Design review of a minibinder against a carboxypeptidase-like regulatory domain

A leucine on a surface loop marks this site, alongside a glycine, two phenylalanines and a few charged residues. The target was a carboxypeptidase-like regulatory domain-containing protein from Bacteroidota, possibly just one domain of it, and the binder was a 69-residue helical protein. All structures here were computed, and every binding outcome is a prediction drawn from them, not a measurement.

Target sequence: MKKLLYIFLFISFSAVSFSGNSDKEKKVIATTQKTLAGKITDVTGESIAGAKITINETGETFFADLEGNFKLTVKTDKVYSISINTIGFQPLEVKSNTLSLFSDLSLKELN

Starting binder sequence: SDEVERLADEVEELIARLMKKYGDDPKMIRILKRIYFQLQYYRNSGDGSDEEVYDFASTFADTLKKLLQ

The two are predicted to dock like this:
Amino acid sequence: MKKLLYIFLFISFSAVSFSGNSDKEKKVIATTQKTLAGKITDVTGESIAGAKITINETGETFFADLEGNFKLTVKTDKVYSISINTIGFQPLEVKSNTLSLFSDLSLKELN
Amino acid sequence: SDEVERLADEVEELIARLMKKYGDDPKMIRILKRIYFQLQYYRNSGDGSDEEVYDFASTFADTLKKLLQ
Repeated sequence: MKKLLYIFLFISFSAVSFSGNSDKEKKVIATTQKTLAGKITDVTGESIAGAKITINETGETFFADLEGNFKLTVKTDKVYSISINTIGFQPLEVKSNTLSLFSDLSLKELN
Repeated sequence: SDEVERLADEVEELIARLMKKYGDDPKMIRILKRIYFQLQYYRNSGDGSDEEVYDFASTFADTLKKLLQ
């Protein structure tokens, strides 16, 4: 039984490693921009739907979805100031270089 | 504009129908109330721009429609 499970995992690993050509297509597309993403929650970890995310330097705005997820695109050569604001919560400001594809941002309630 | 008002009215109607459908789901009700109050805030906050109302309403319109299916 252990040998059969090992063989199955080995085969699955090999199959995954042969289909990695999608990254080459992204590399051909311009690399001066990057995607930042994450989730907006309160201090208890509950998602905050519809939070407004603003790139202060450009005035661009985005809204988090029903699950509190957000996505935005910035240039790779600059650090942007990102404001997160929504009704009932204290504003949060972060720098774009502290964010990733898996940013967890927690907002504190107003008093 | 009439287009922005129509979309905002549609999203409010979708929220009302979803509150009925998901009446026993307190998490969904909390989310729907939040979206509703935010939409009202943008529609009624003095001279809130049509652009902001449109951007907010369009963020949720398709997702709310799918939840009704």

The starting design, which served as the running best at the outset, met the target with helices 2 and 3. Its I31, I35, F60 and T63 gathered around that leucine, the target's L66. Every change below was made in the binder.

Step 1. R34D and F56L were made together. R34, on helix 2, had packed against the target's I48 and F89 and hydrogen-bonded to T86 and the backbone of I87. F56, on helix 3, had rested on the target's F63. With this variant adopted, the binder was predicted to bind far more loosely. It could not be placed reliably on the target. A short acid probably suited that largely nonpolar patch poorly, though the lost aromatic ring may also have mattered.

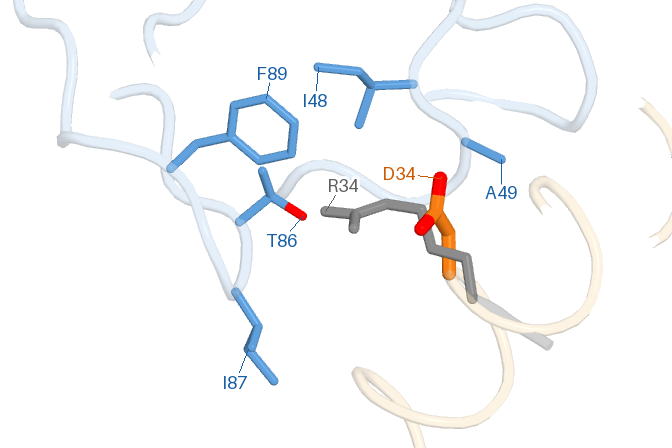
R34D beside the target's I48, T86, I87 and F89, with the old side chain gray, the new one orange and target residues blue. Throughout, dashed lines are the polar contacts of just the one model drawn; only those that persist from model to model count as bonds in the text.

Step 2. R34F replaced the same arginine, and L64W replaced a helix 3 leucine that only grazed the target's L66. The result was likely a far poorer binder than the running best. No dependable bound structure emerged. Either bulky ring might have crowded the interface or the binder's own helices.

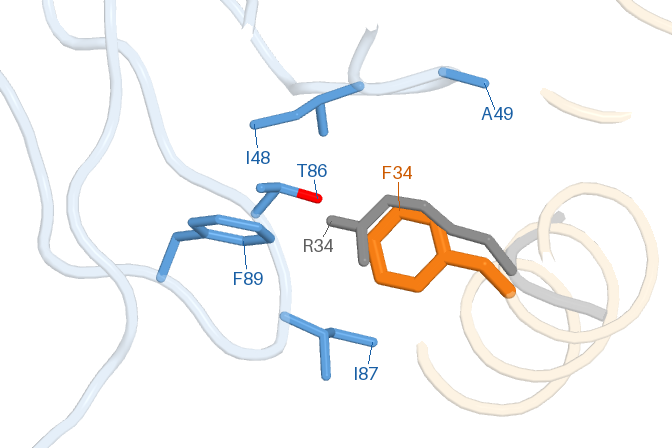
R34F laid onto the earlier design's pose, near the target's I48, I87 and F89.

Step 3. R34N came with F60L, on helix 3, where the phenylalanine had lain across the target's G50, D65 and L66. This variant was predicted to be a much weaker binder than the running best. Its position on the target was uncertain. Both side chains had shrunk, plausibly leaving gaps on both contact helices.

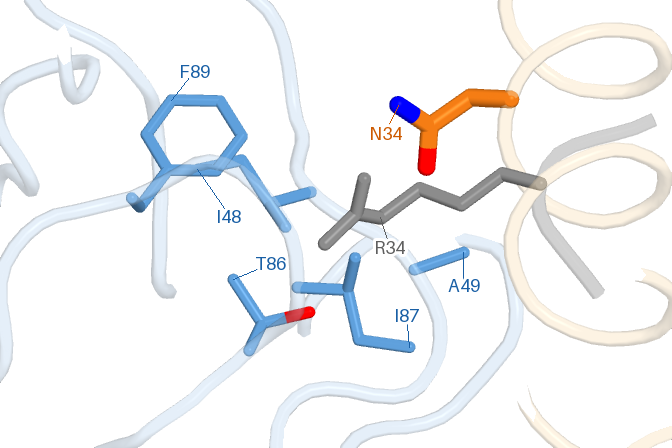
R34N with the target's I48, T86, I87 and F89.

Step 4. F56M and T59D altered two helix 3 residues facing the target's F63, which F56 had packed against and T59 had only brushed. Introducing them sharply decreased the predicted affinity. The model offered no trustworthy contacts. Removing an aromatic partner while placing a charge beside F63 may have spoiled that nonpolar patch.

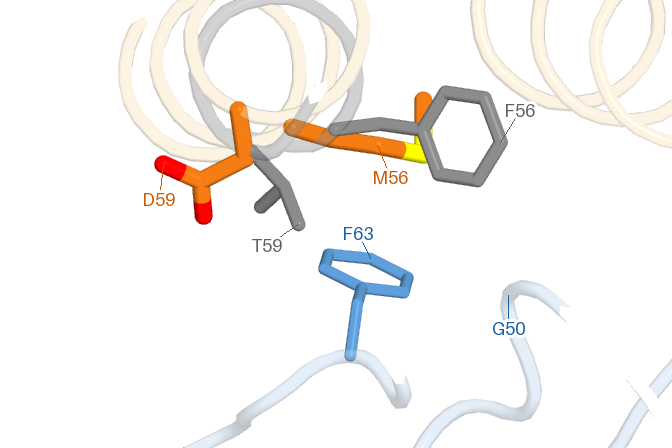
F56M and T59D laid onto the earlier design's pose, near the target's G50 and F63.

Step 5. M19R changed a helix 1 residue with no lasting target contact, and F37G removed a helix 2 ring that just reached the target's I87. Against the target, this form was predicted to perform better than the running best, and both changes were carried forward. Neither new residue held a contact, but the binder's Q38 gained a hydrogen bond to the backbone of the target's G50. Helix 2 may have settled differently, although neither change could be credited alone.

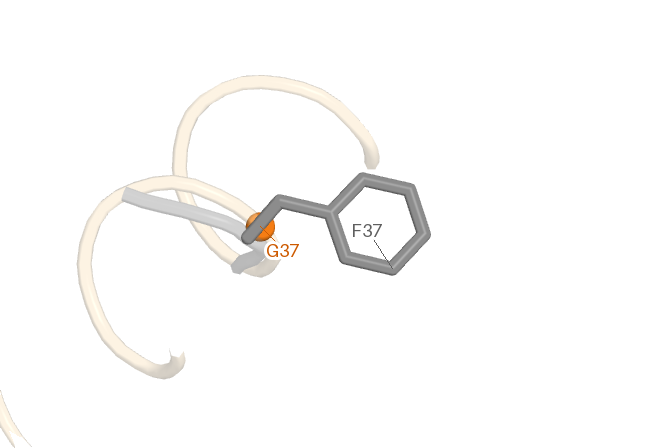
F37G, with no target residue close enough to be drawn.

Step 6. K27P and R34E both fell on helix 2. K27 had lightly touched the target's E46, while R34 had bridged the patch around I48 and I87. Under these changes, the modelled interface became far weaker. No convincing binding arrangement remained. Proline could have disturbed the helix, and swapping two positive residues for a neutral and a negative one was probably unfavorable near the target's acidic D42 and E46.

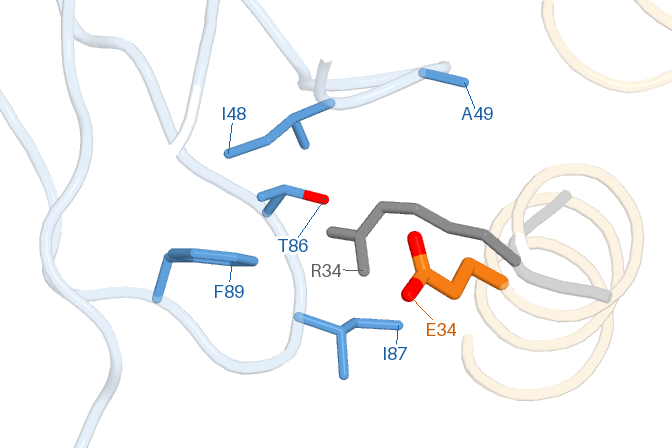
R34E laid onto the earlier design's pose, near the target's I48, T86, I87 and F89.

Step 7. R34V and F60V put valine in place of the arginine on the target's I48 and F89 and the ring over its G50, D65 and L66. With both adopted, the binder was expected to hold the target far more loosely. Its placement was unreliable. Valine is short and a poor helix former, so it may have failed to fill either space.

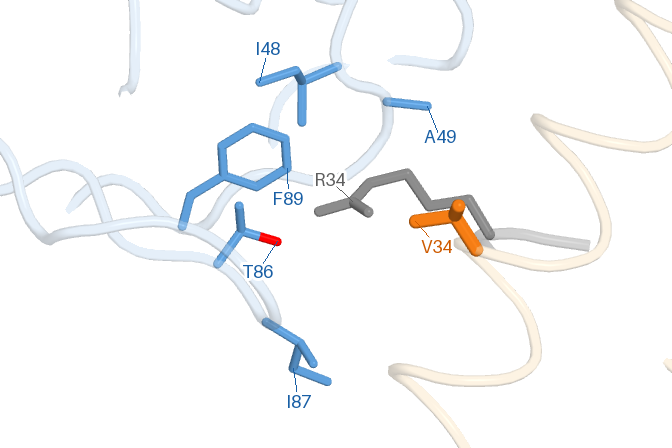
R34V laid onto the earlier design's pose, near the target's I48, A49 and I87.

Step 8. R19L changed the helix 1 position that lay clear of the target, and F60L again replaced the ring over the target's G50, D65 and L66. This was likely a far poorer binder than the running best. The complex could not be modelled with confidence. Since position 19 had made no steady contact, suspicion fell mainly on F60L. Glycine has no side chain, and a flat ring probably covered G50 better than leucine could.

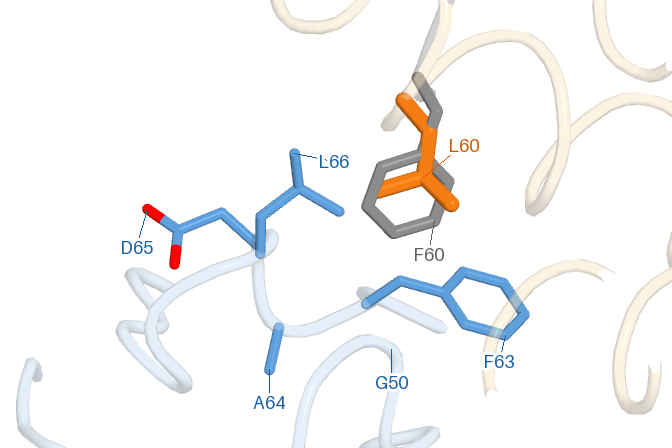
F60L with the target's G50, F63, D65 and L66.

Step 9. D55R and F60K were made on helix 3, where D55 had skimmed the target's F63 and F60 had covered G50, D65 and L66. The variant was predicted to be a far weaker binder than the running best. No bound position could be trusted. Although lysine might in principle pair with the target's D65, burying its charge in the ring's place was probably costly. The share due to D55R was unknown.

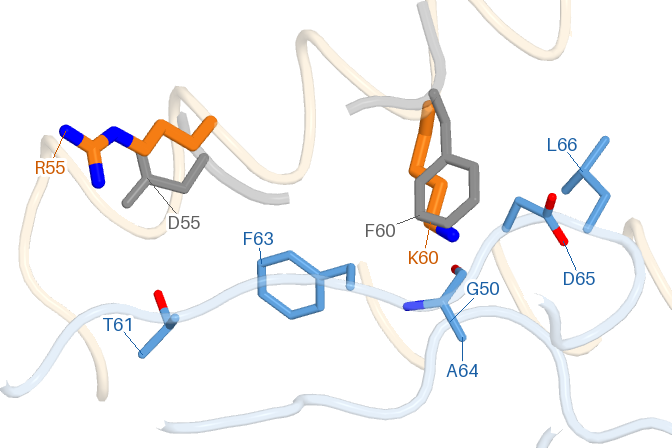
F60K and D55R laid onto the earlier design's pose, near the target's G50, F63, D65 and L66.

Step 10. K27E and L67S changed two peripheral residues, which had made only glancing contact with the target's E46 and L66, respectively. Introducing them greatly decreased the computed affinity. The binder found no well-defined seat, and such light contacts hardly explained so large a loss. Repulsion between the new glutamate and the target's E46 was one possibility.

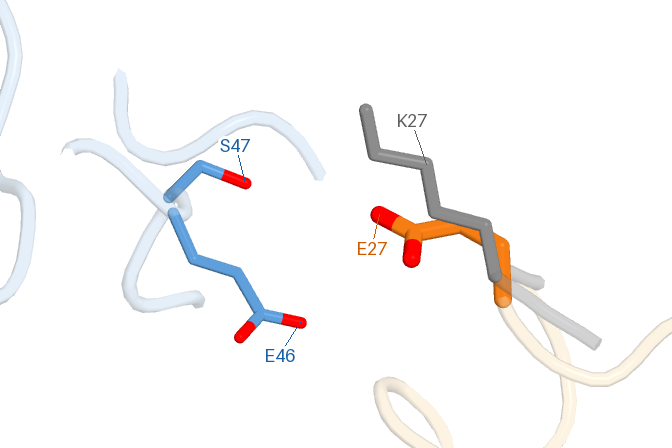
K27E beside the target's E46 and S47.

Step 11. R34L replaced the arginine that had touched the target's I48, T86, I87 and F89, and T63P replaced a helix 3 threonine lying against the target's L66. This form was predicted to perform far better than the running best, and both changes were kept. L34 packed only on the target's I48, while P63 stayed against L66. The binder's R30 gained a salt bridge to the target's D42, packing on E46 and a hydrogen bond to the S47 backbone, though its Q38 lost the bond to G50. The hydrogen bonds of R34 were thus dispensable in this setting. Leucine may have fitted I48 while leaving room for R30, or proline may have reshaped helix 3 helpfully; their effects were not separated.

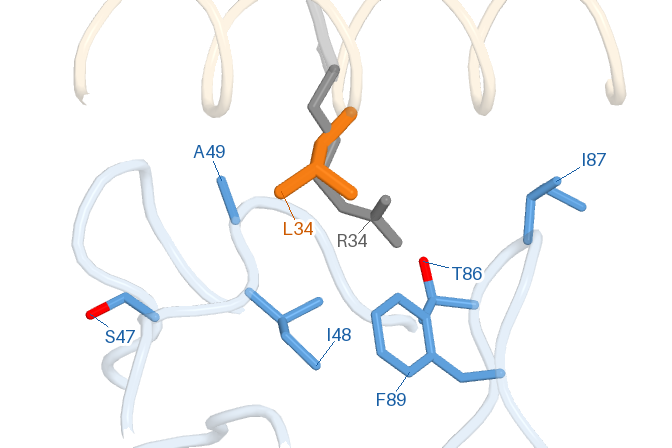
R34L with the target's S47, I48, A49 and I87.

Step 12. Y41F removed the hydroxyl from a helix 2 residue resting on the target's I87. F60Q replaced the ring that by now touched the target's G50, F63, D65 and L66. Under these changes, the predicted interface became far weaker. F41 still met I87, but Q60 made just a hydrogen bond to the backbone of the target's A64. The binder's D55 and F56 picked up packing on the target's F63 and G50, respectively. These gains apparently could not replace the ring's broad coverage.

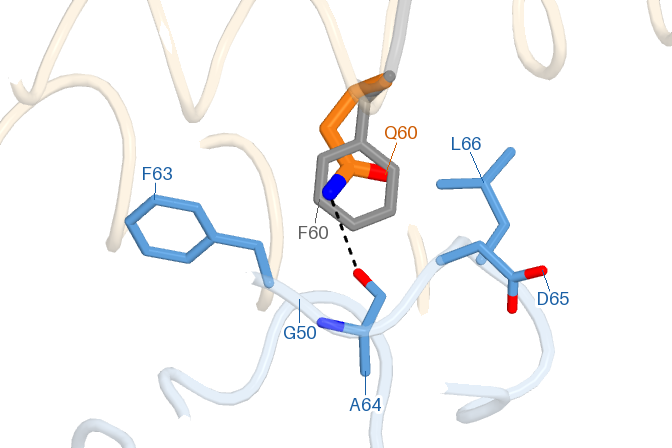
F60Q with the target's G50, F63, A64, D65 and L66, the old binder laid onto the new pose.

Step 13. M28I, on helix 2, and A61R, on helix 3, changed residues that had no persistent contact with the target. With them adopted, the binder was predicted to bind about as before, and they were not kept. Neither new side chain engaged the target, and added packing between the binder's Q38 and the target's T86 brought no evident benefit. Both positions probably lay outside the working surface.

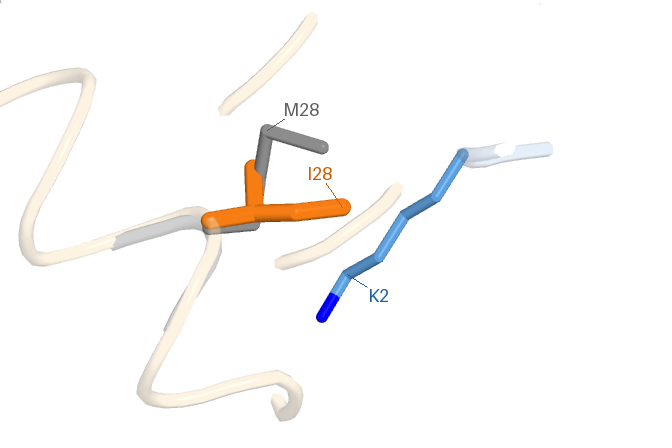
M28I with the target's K2, the old binder laid onto the new pose.

Step 14. I31M replaced a helix 2 residue nestled against the target's A49 and L66, and L67S replaced one at the fringe of L66. The result was likely on par with the running best, which stayed in place. M31 kept L66 but lost A49, and S67 still grazed L66. Another nonpolar side chain seemed sufficient at position 31. The tolerance of L67S pointed toward K27E as the trouble in step 10, although the surrounding design had since changed.

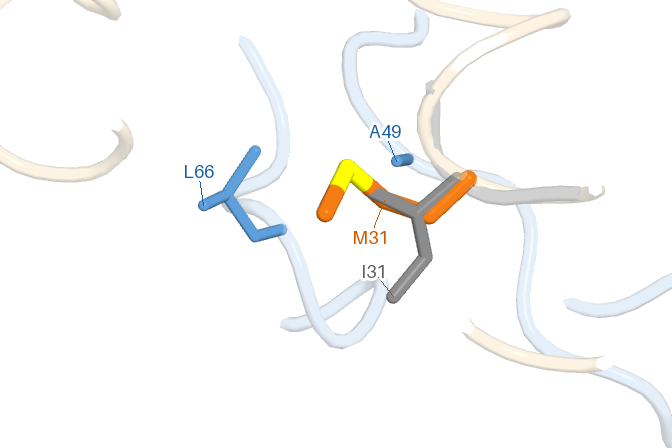
I31M with the target's A49 and L66.

Step 15. L34M and Q38T were made on helix 2. L34 had packed on the target's I48, and Q38 had lain against G50 and I87 while hydrogen-bonding to the A49 backbone. This variant was predicted to be a weaker binder than the running best. M34 retained I48, but T38 touched only I87. Threonine was probably too short to reach the target's backbone, though a cost from methionine could not be excluded.

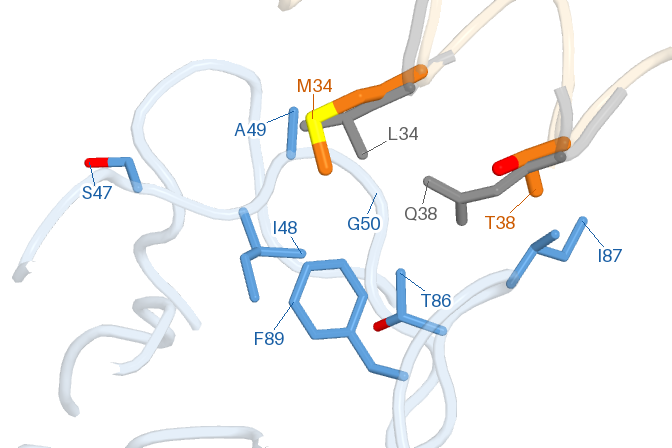
Q38T and L34M with the target's I48, A49, G50 and I87.

Step 16. E13D and I15V each shortened a helix 1 side chain that had stayed clear of the target. Introducing them left the predicted affinity essentially unchanged, and they were not carried forward. The new residues also made no steady contact, consistent with helix 1 serving as a scaffold.

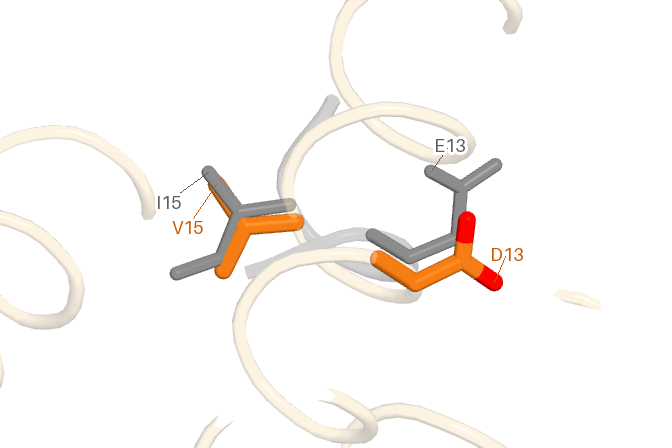
E13D and I15V, with no target residue near enough to be drawn.

Step 17. Q38P replaced the glutamine that had reached the target's A49, G50 and I87, and T59W enlarged a helix 3 residue now packed on the target's F63. This form was predicted to perform far worse than the running best. P38 kept only I87, while W59 packed on the target's F62 and F63 and hydrogen-bonded to the F63 backbone. The binder's R30, L34 and D55 gained contacts with the target's E46, A49 and F63, respectively, but its Y42 lost F63. Proline removed the hydrogen bond to A49 and may have bent helix 2, while tryptophan may have displaced Y42.

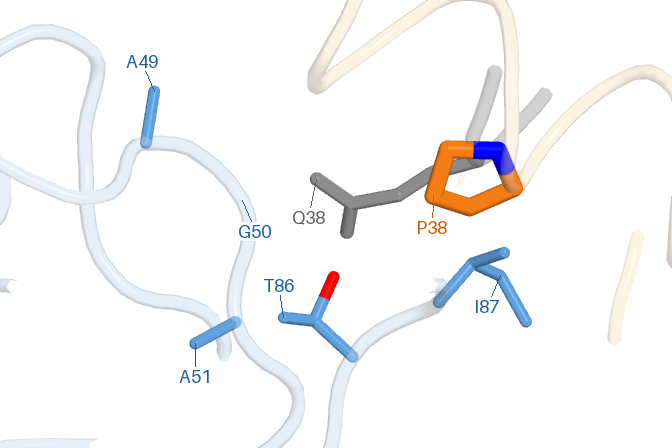
Q38P with the target's A49, G50, T86 and I87.

The best design overall came from step 11 and carried M19R, R34L, F37G and T63P. It was predicted to bind far better than the starting design, with a confidently modelled interface.

Final binder sequence: SDEVERLADEVEELIARLRKKYGDDPKMIRILKLIYGQLQYYRNSGDGSDEEVYDFASTFADPLKKLLQ

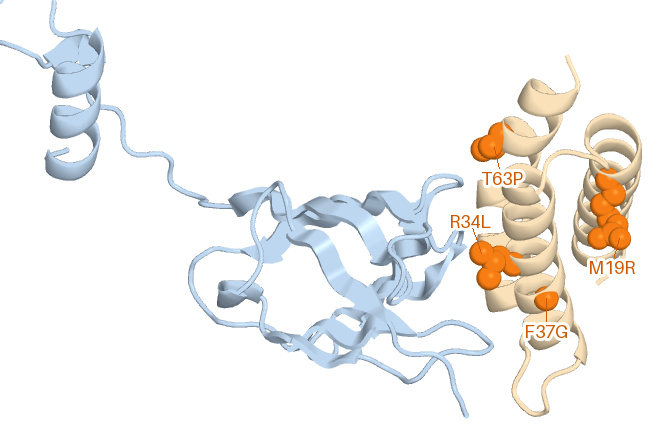
The whole final complex, with the target pale blue, the binder pale orange and side chains that differ from the start as orange spheres.

For this target, the predictions favored a nonpolar center covering A49, G50 and L66. The best-supported choice was phenylalanine at binder position 60, since every variant with leucine, valine, lysine or glutamine there fared far worse, albeit always alongside another change. The binder's I31, I35, P63 and L64 completed the cover of L66, and methionine was tolerated at 31. The target's F63 was met by the binder's Y42, F56 and T59, and its I87 by Y41 and Q38. At binder position 34, the favored design set leucine, introduced with P63, against the target's I48.

Around that center, the models favored a long polar side chain, glutamine, at binder position 38 to reach the target's backbone. They also paired the binder's R30 with the target's D42 and E46 loop, and its E52 with the target's K52, though neither binder residue was varied. On the evidence of paired changes, the predictions argued against acids at binder positions 27, 34 and 59, loss of the ring at 56 or 60, and threonine or proline at 38.